# Fitting a helical minibinder to a DUF424 family protein

How do you cover hydrophobic side chains when they sit among histidines, charged groups and exposed backbone? That is the problem at this site on a DUF424 family protein from a Candidatus Woesearchaeota archaeon. A binder has to bury the greasy parts of a surface made largely of strands without stranding polar groups away from water.

Target sequence: MNFIVAQKQGPHGIILIVTDKDLIGHLFSEGNKQLDLTKEFYHGEEKNKEQVKSILGQAQHLHVTGKHAVALGIEQNLIDPKRILWVQQVPHAEVVME

Starting minibinder, 91 residues: MTKLEKLEEMLKNIKNKSLYKKFKDKIIFVLESGDVTALLALKDNFKFKFESKDPELSEFIATIASMISKADKEEAKKLYEEIKEFLEKNN

The predicted pose of the binder on its target:
């Protein structure tokens, strides 16, 4: 599975947006929750699993969407499975480093 | 009292200004996504990690999430931008 990765420079470090590639261009909505992956916010470079693994730990803020991206964050001990939100079976996690 | 006036009052009550400054840009970043799910996830992550250290900042983030999640579609679009601008102007 490949991912779309956007990297942004924040004043306190790198912010990473990691999204399962196959979700890009779709809107997910359930009740009052929404994930709108049609937005330019999610545009980025395509990276494979190993490329994403090499950069995840450098970020001070992670914005992670999709079952493969979230699973990777769990494997790297960066995402707590208890802090995942779901919209139409799409998982999302925000991780802010101390 | 308007939503922005409430946020302004709450901001005055945040005692740990260093922690606020550190997390202000994270809130702005998530507001740029325009996704209420991301904002709710940020609120939950912050509450879990930091509520005991700074309950006022945790409540501030929770209030932003509440305002947007309760707003209708048109109001929510305005709130993302208005709250982002508010945060950019208030250090």
């Amino acid at each position: 599975m490949n991912f779309i990765v956007a990297q942004k420079q924040g004043p306190h470090g790198i912010i990473l947006i990691v999204t399962d590639k196959d979700l890009i261009g779709h809107l997910f909505s359930e009740g009052n929750k929404q994930l709108d992956l049609t937005k330019e916010f999610y545009h980025g470079e395509e990276k494979n699993k190993e490329q994403v693994k090499s950069i995840l730990g450098q970020a001070q803020h992670l914005h992670v969407t999709g079952k493969h991206a979230v699973a990777l964050g769990i494997e790297q001990n960066l995402i707590d499975p208890k802090r995942i939100l779901w919209v139409q079976q799409v998982p999302h996690a925000e991780v802010v480093m101390e | 009292m308007t939503k922005l006036e409430k946020l302004e009052e709450m901001l005055k009550n945040i005692k740990n200004k260093s922690l606020y400054k550190k997390f202000k840009d994270k809130i702005i970043f998530v507001l740029e996504s325009g996704d209420v799910t991301a904002l709710l996830a940020l609120k939950d992550n912050f509450k879990f990690k930091f509520e005991s250290k700074d309950p006022e900042l945790s409540e501030f983030i929770a209030t932003i999430a509440s305002m947007i999640s309760k707003a209708d579609k048109e109001e929510a679009k305005k709130l993302y931008e208005e709250i982002k601008e508010f945060l950019e102007k208030n250090n």

All structures and binding outcomes here come from prediction, and none has been measured.

The binder meets the target with helix 2, helix 3 and the loop between them. Each trial makes substitutions in the parent, meaning the best design so far, and is judged against it. Substitutions always refer to the binder.

## Helix 2 and the connecting loop

Trial 1, F29Q/A41E, gives a large predicted loss. In the parent, F29 on helix 2 lies against target K8, I15, I17, F41, H61 and H63, while A41 on helix 3 meets target L85 and E94. The variant cannot be placed reliably on the target. Losing a hydrophobic ring and putting an acid beside target E94 are both plausible causes.

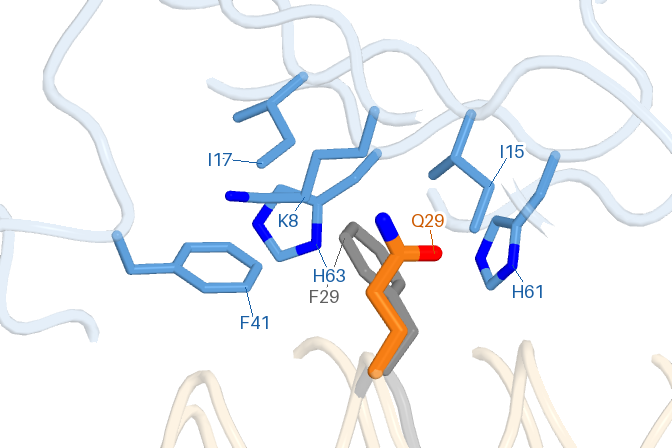
F29Q laid onto the parent's pose, with the old side chain gray, the new one orange and target residues, including I15, F41 and H61, blue. The close-ups each come from a single predicted structure, whose polar contacts are dashed; a bond that most other predictions lack is treated as absent in the text.

Trial 2, F23Y/D35N, is predicted to improve binding. On helix 2, Y23 rests against target V96 as phenylalanine does. In the loop, N35 keeps the aspartate's hydrogen bonds to target Y42 and the D36 backbone, and adds packing against D36, although binder K22, S33 and G34 lose hydrogen bonds. A neutral amide may be more comfortable beside that target acid, but neither substitution is tested alone. Both carry forward.

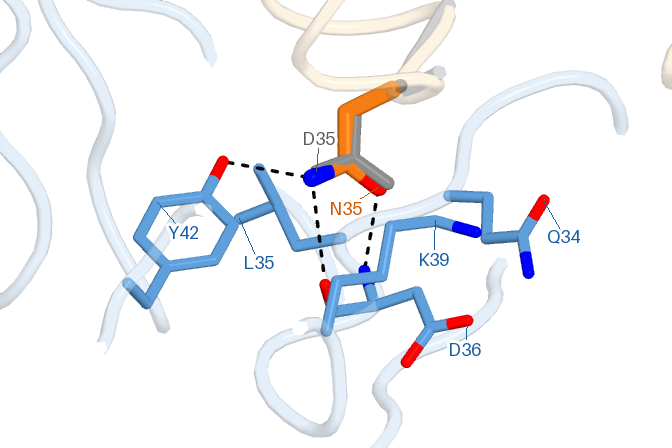
D35N with target Q34, L35, D36, K39 and Y42.

With N35L/K49N in trial 3, predicted binding is sharply reduced. No dependable complex emerges, so any explanation rests on the parent. Leucine cannot make the side-chain hydrogen bonds of binder N35, and asparagine lacks the charge with which K49, on helix 3, pairs with target E98.

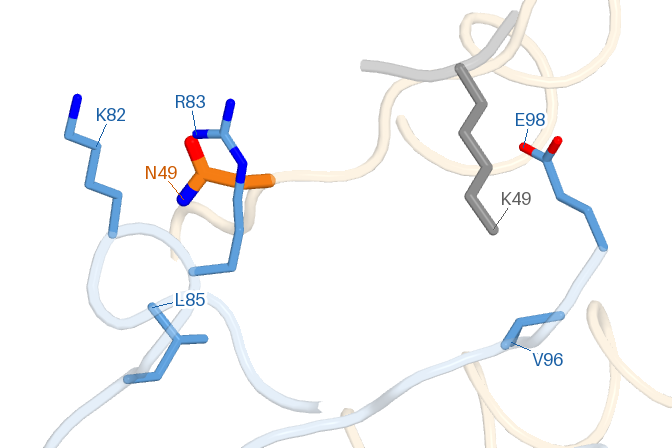
K49N laid onto the parent's pose, near target R83, V96 and E98.

Trial 4 makes F29V/N35D and is predicted to be harmful. Valine still reaches target I15, F41 and H61, but gives up K8, I17 and H63. The loop aspartate keeps its hydrogen bonds while losing the packing against target D36. The short, branched valine may fill the patch poorly, or the restored charge may be the cost.

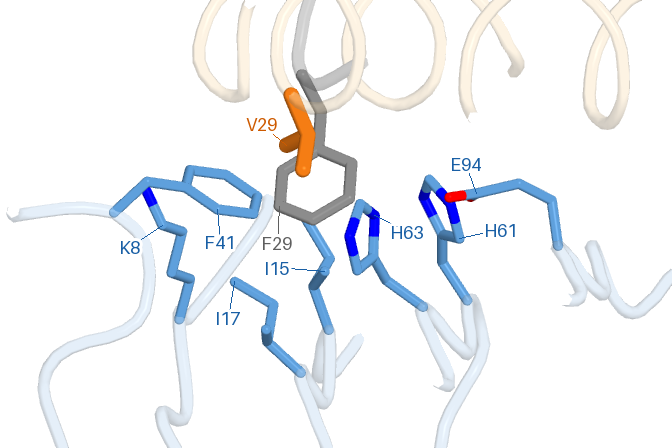
F29V among target K8, I15, I17, F41, H61 and H63.

F29Y/L42K, trial 5, is predicted to impair binding severely. The model finds no trustworthy arrangement for the pair. Tyrosine would bring a hydroxyl into the patch around target I15 and F41, where it might lack a partner. Lysine replaces a helix 3 leucine that touches target E94, and the chance of a salt bridge does not rescue the design.

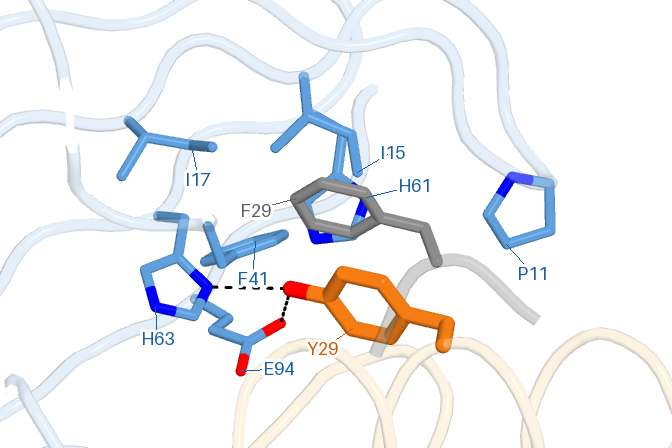
F29Y with target I15, I17, F41, H61 and H63.

## The loop and the face of helix 3

Trial 6 pairs N35Y/N45F, for a large predicted loss. Binder Y35 finds a hydrogen bond to target H92 but abandons those to Y42 and the D36 backbone. On helix 3, F45 settles against target V95 and V96 where asparagine only grazes the surface, and binder K49 loses its bond to the V96 backbone. The added aromatic contact apparently cannot pay for the displaced polar interactions.

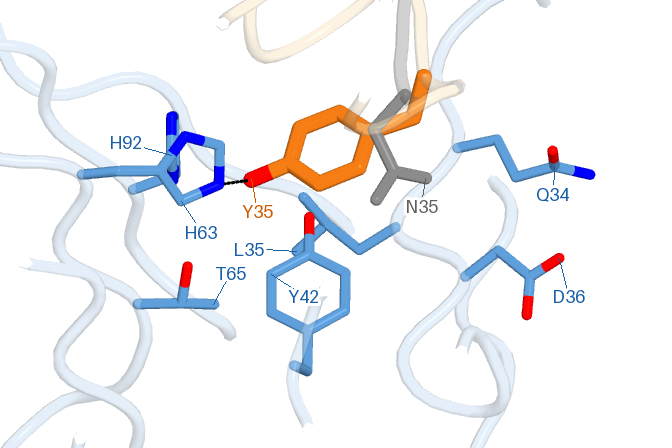
N35Y with target Q34, L35, D36, Y42 and H92.

In trial 7, E32P/L42N, predicted binding is greatly reduced. The parent's E32 leans on target F41 and its L42 on target E94, whereas the variant has no credible docked position. Proline lacks a backbone NH and may distort helix 2 just before the loop, while asparagine removes hydrophobic bulk from helix 3.

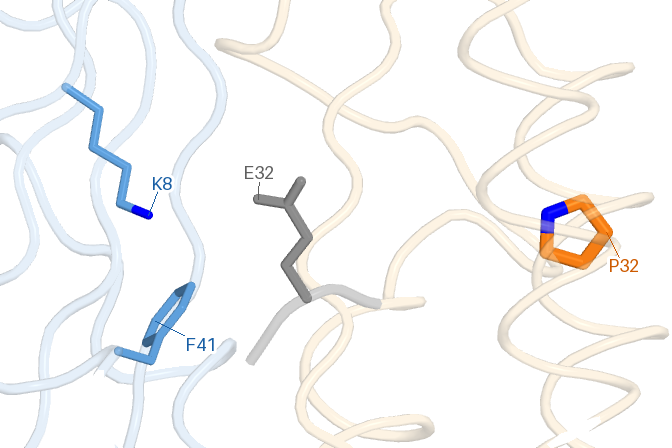
E32P laid onto the parent's pose, beside target K8 and F41.

Trial 8, T37W/D44F, is predicted to be very harmful. Binder T37, early in helix 3, hydrogen-bonds to the target Q34 backbone while nestling against L35, L85 and V87. Tryptophan keeps that packing and extends to target P91 and H92, but loses the hydrogen bond. Farther along, binder F44 picks up target R83. The bond or threonine's compact fit may matter more than extra surface.

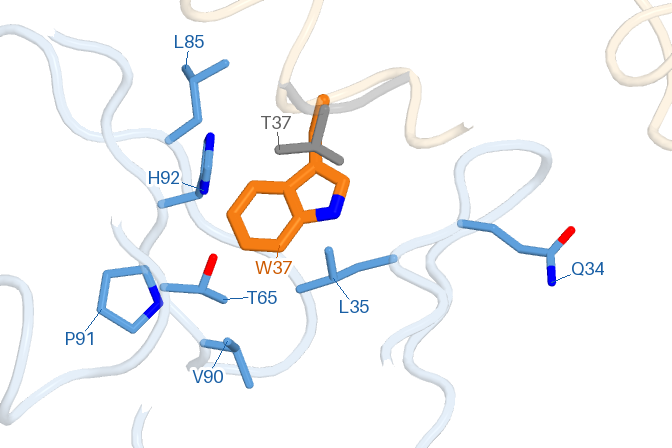
T37W with target Q34, L35, L85, P91 and H92.

For trial 9, N35S/V36I, the result is a steep predicted loss. Serine only brushes target Q34, L35 and Y42 and makes none of the asparagine's hydrogen bonds. At the start of helix 3, isoleucine meets target K33 and Q34 just as valine does. That points toward serine being too short for the job.

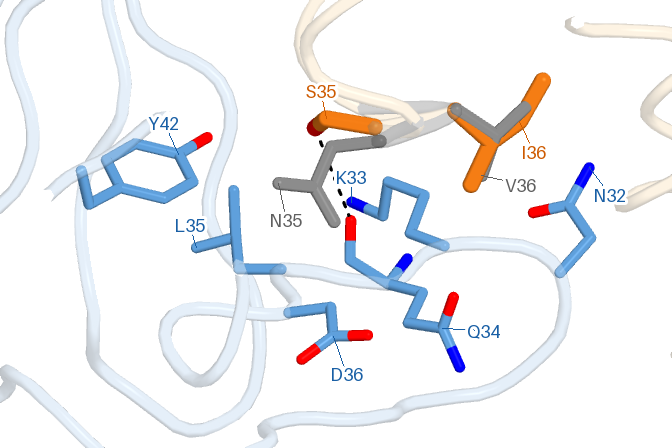
N35S/V36I with target K33, Q34, L35, D36 and Y42.

Trial 10 introduces A38V/N45R, and predicted binding is strongly reduced. On helix 3, V38 adds target H63 to the alanine's contact with H92, and R45 bonds to the target V96 backbone, while binder L40 loses target K33. These contacts do not explain so large a drop, though crowding near the histidines is possible.

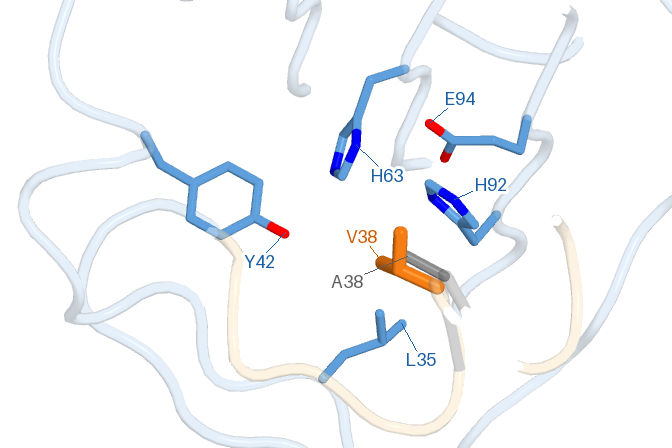
A38V with target Y42, H63, H92 and E94.

## Where the helices cross the target's strands

Trial 11, F29L/F48A, brings a predicted gain. Leucine holds target I15, F41 and H61 while releasing K8, I17 and H63, and A48 on helix 3 nearly lets go of target R83. The contacts alone do not account for the gain, since valine at 29 has the same partners in trial 4. Leucine's longer reach may help, as may the preference of both new residues for helices. The pair joins the parent.

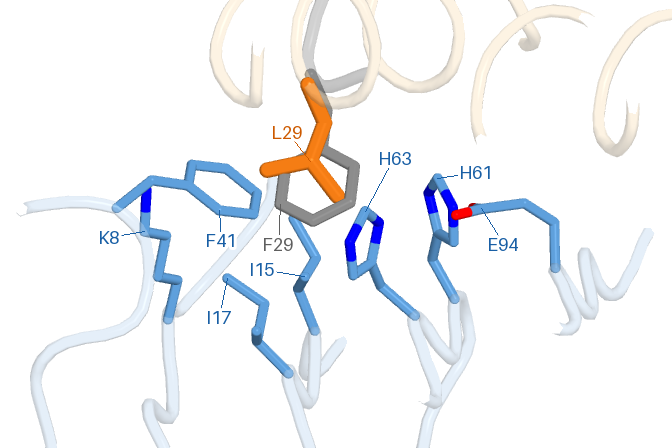
F29L among target K8, I15, I17, F41, H61 and H63.

A38Y/A48I in trial 12 is predicted to impair binding badly. In the parent, A38 sits against target H92 and A48 hardly reaches R83, but the variant's placement is too uncertain to read. Together with trial 10, this suggests little spare room at binder position 38, although neither trial isolates it.

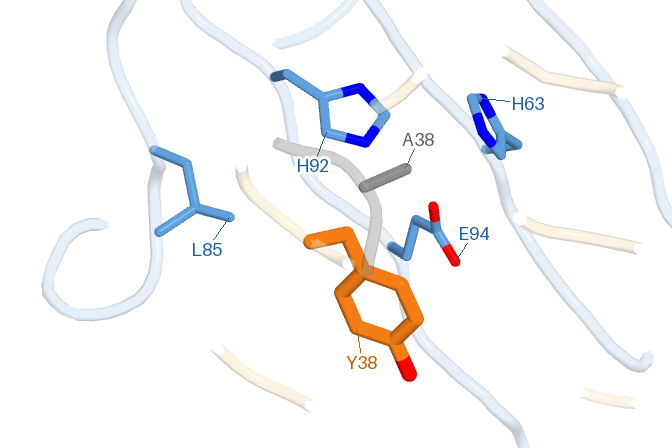
A38Y with target H63, L85, H92 and E94.

Trial 13 tests L29H/S69H and yields a large predicted loss. Binder H29 retains target I15 but loses F41 and H61. On helix 4, H69 makes fuller contact with target N32, and helix 3 gains contacts with target H92 and E94. A polar ring at 29 probably covers the hydrophobic patch poorly, which would also fit the glutamine result.

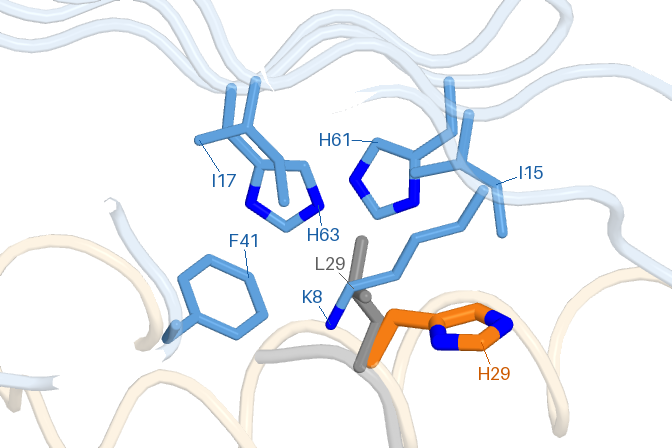
L29H with target I15, I17, F41, H61 and H63.

With V36I/N45L in trial 14, predicted binding is improved. Both positions keep their partners: target K33 and Q34 for I36, and target V96 for L45. Elsewhere, binder Y23 and D25 gain hydrogen bonds to target E98 and H12 respectively, binder V30 reaches target E94, and binder K49 loses its bond to the V96 backbone. Leucine plausibly suits a valine neighbor better than an amide does, though the benefit could also come from I36 or the adjustments along helix 2. Both substitutions are kept.

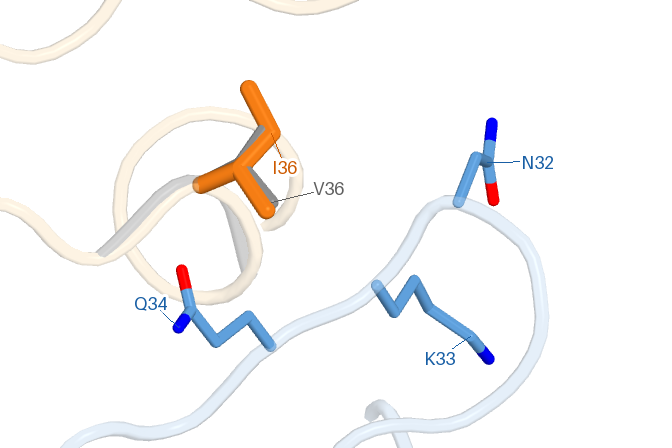
V36I beside target N32, K33 and Q34.

Trial 15, D25E/L45H, is predicted to impair binding. The longer acid on helix 2 still touches target P11 but no longer bonds to H12, and the backbone of binder K22 loses its bond to H12 too. Binder H45 stays against target V96, with a more polar surface than leucine offers. Either change could be responsible.

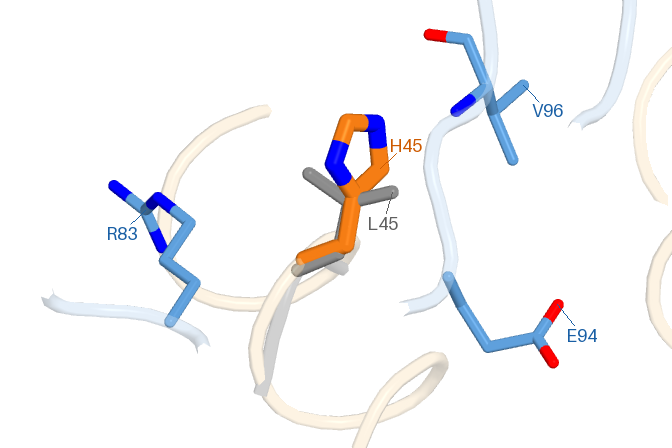
L45H with target R83, E94 and V96.

## Polar side chains along both helices and the loop

In trial 16, T37S/D44Y, predicted binding is drastically reduced. No convincing bound structure results. Serine removes the methyl group of binder T37, a residue that now lies against target L35, L85, V87 and H92. Tyrosine adds bulk where binder D44 merely skims target R83 and L85, so lost packing and new crowding are both candidates.

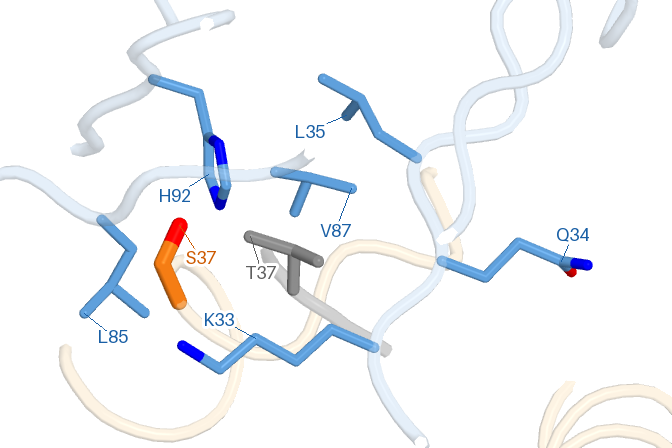
T37S with target Q34, L35, L85, V87 and H92.

Trial 17 combines V30I/T37S and is predicted to be highly harmful. Binder S37 keeps the hydrogen bond to the target Q34 backbone and adds one between the main chains, yet loses target L85, V87 and H92. On helix 2, I30 still meets target E94, while D25 loses its bond to target H12. Read with trials 8 and 16, this suggests that position 37 needs both threonine's hydroxyl and its methyl, though each trial carries another substitution.

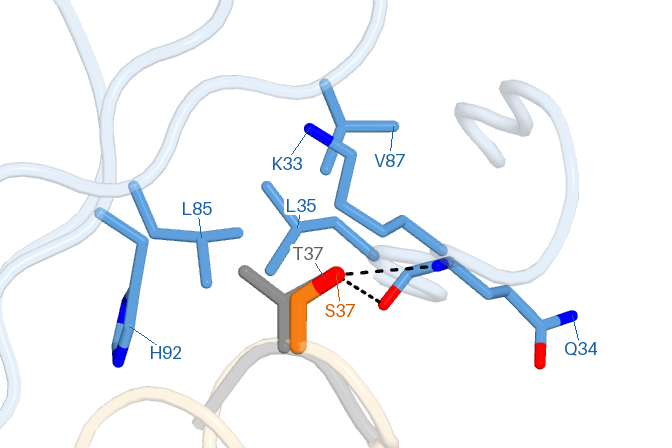
T37S near target K33, Q34, L35, L85, V87 and H92.

K26N/N35R, trial 18, produces a large predicted loss. The parent's K26, on helix 2, stretches across target H61 and V96 and hydrogen-bonds to Q60. With no reliable model of the variant complex, one can only infer that asparagine is too short to do this, or that arginine is too long for the loop's site by target D36 and Y42.

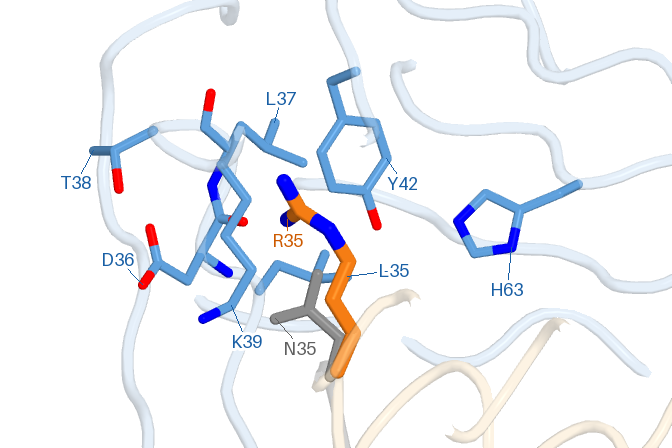
N35R laid onto the parent's pose, with target L35, D36, K39 and Y42.

Trial 19 makes K26T/A41H, and predicted binding is reduced. Threonine keeps target H61 and V96 but drops the bond to Q60. Histidine reaches beyond the alanine's partners to target H92 and A93, and bonds to the backbones of R83 and E94. Meanwhile binder K22 and D25 lose their bonds to target H12, so the new contacts on helix 3 may come at the expense of helix 2.

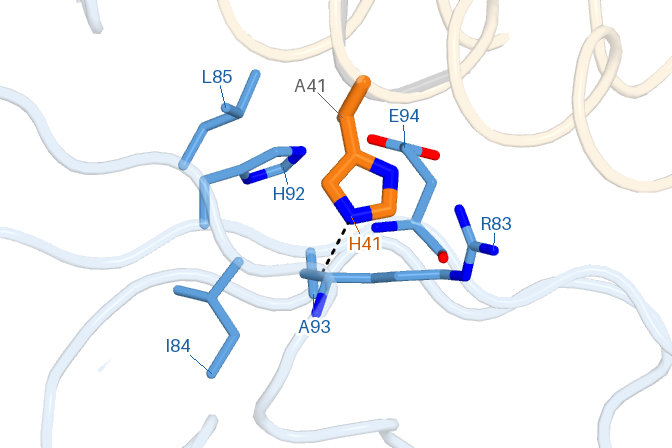
A41H with target R83, L85, H92, A93 and E94.

## The interface as a whole

The best design is the one from trial 14. It carries F23Y/F29L/D35N/V36I/N45L/F48A, and its predicted binding is greatly improved over the start, with a confidently modelled interface.

Final sequence: MTKLEKLEEMLKNIKNKSLYKKYKDKIILVLESGNITALLALKDLFKAKFESKDPELSEFIATIASMISKADKEEAKKLYEEIKEFLEKNN

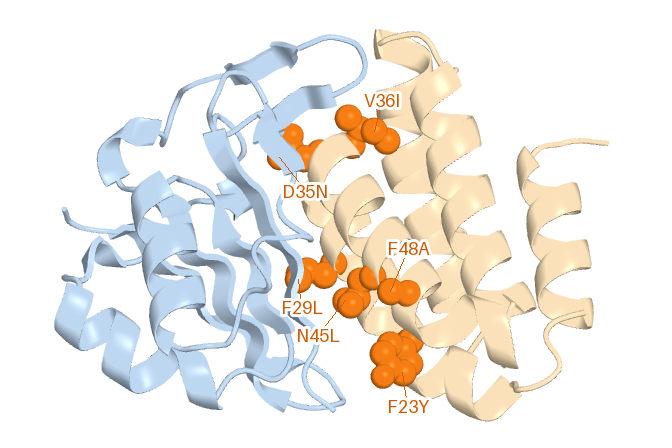
The whole final complex, with the target pale blue, the binder pale orange and side chains that differ from the start as orange spheres.

Because substitutions come in pairs, preferences at single positions remain inferences. Around the loop, the predictions favor compact side chains that satisfy the target's backbone. Binder N35 bonds to target D36 and Y42, and binder T37 bonds to target Q34 while covering L35, L85, V87 and H92. Aspartate makes the same bonds at 35, but leucine, tyrosine, serine and arginine there all accompany large predicted losses, as do serine and tryptophan at 37.

On either side, the predictions favor medium-sized hydrophobic residues: leucine at 29 against target I15, F41 and H61, isoleucine or valine at 36 along target K33 and Q34, and leucine at 45 on target V96. They favor alanine at 38 and 41, facing target H92, L85 and E94, and position 48 needs no aromatic ring. At the rim, the favored design pairs binder D25 with target H12, K26 with target Q60, E32 with target K8, and Y23 and K49 with target E98.

The predictions argue against polar groups at 29, proline at 32, added bulk at 38, 41 or 44, and trading an existing hydrogen bond for a larger contact surface.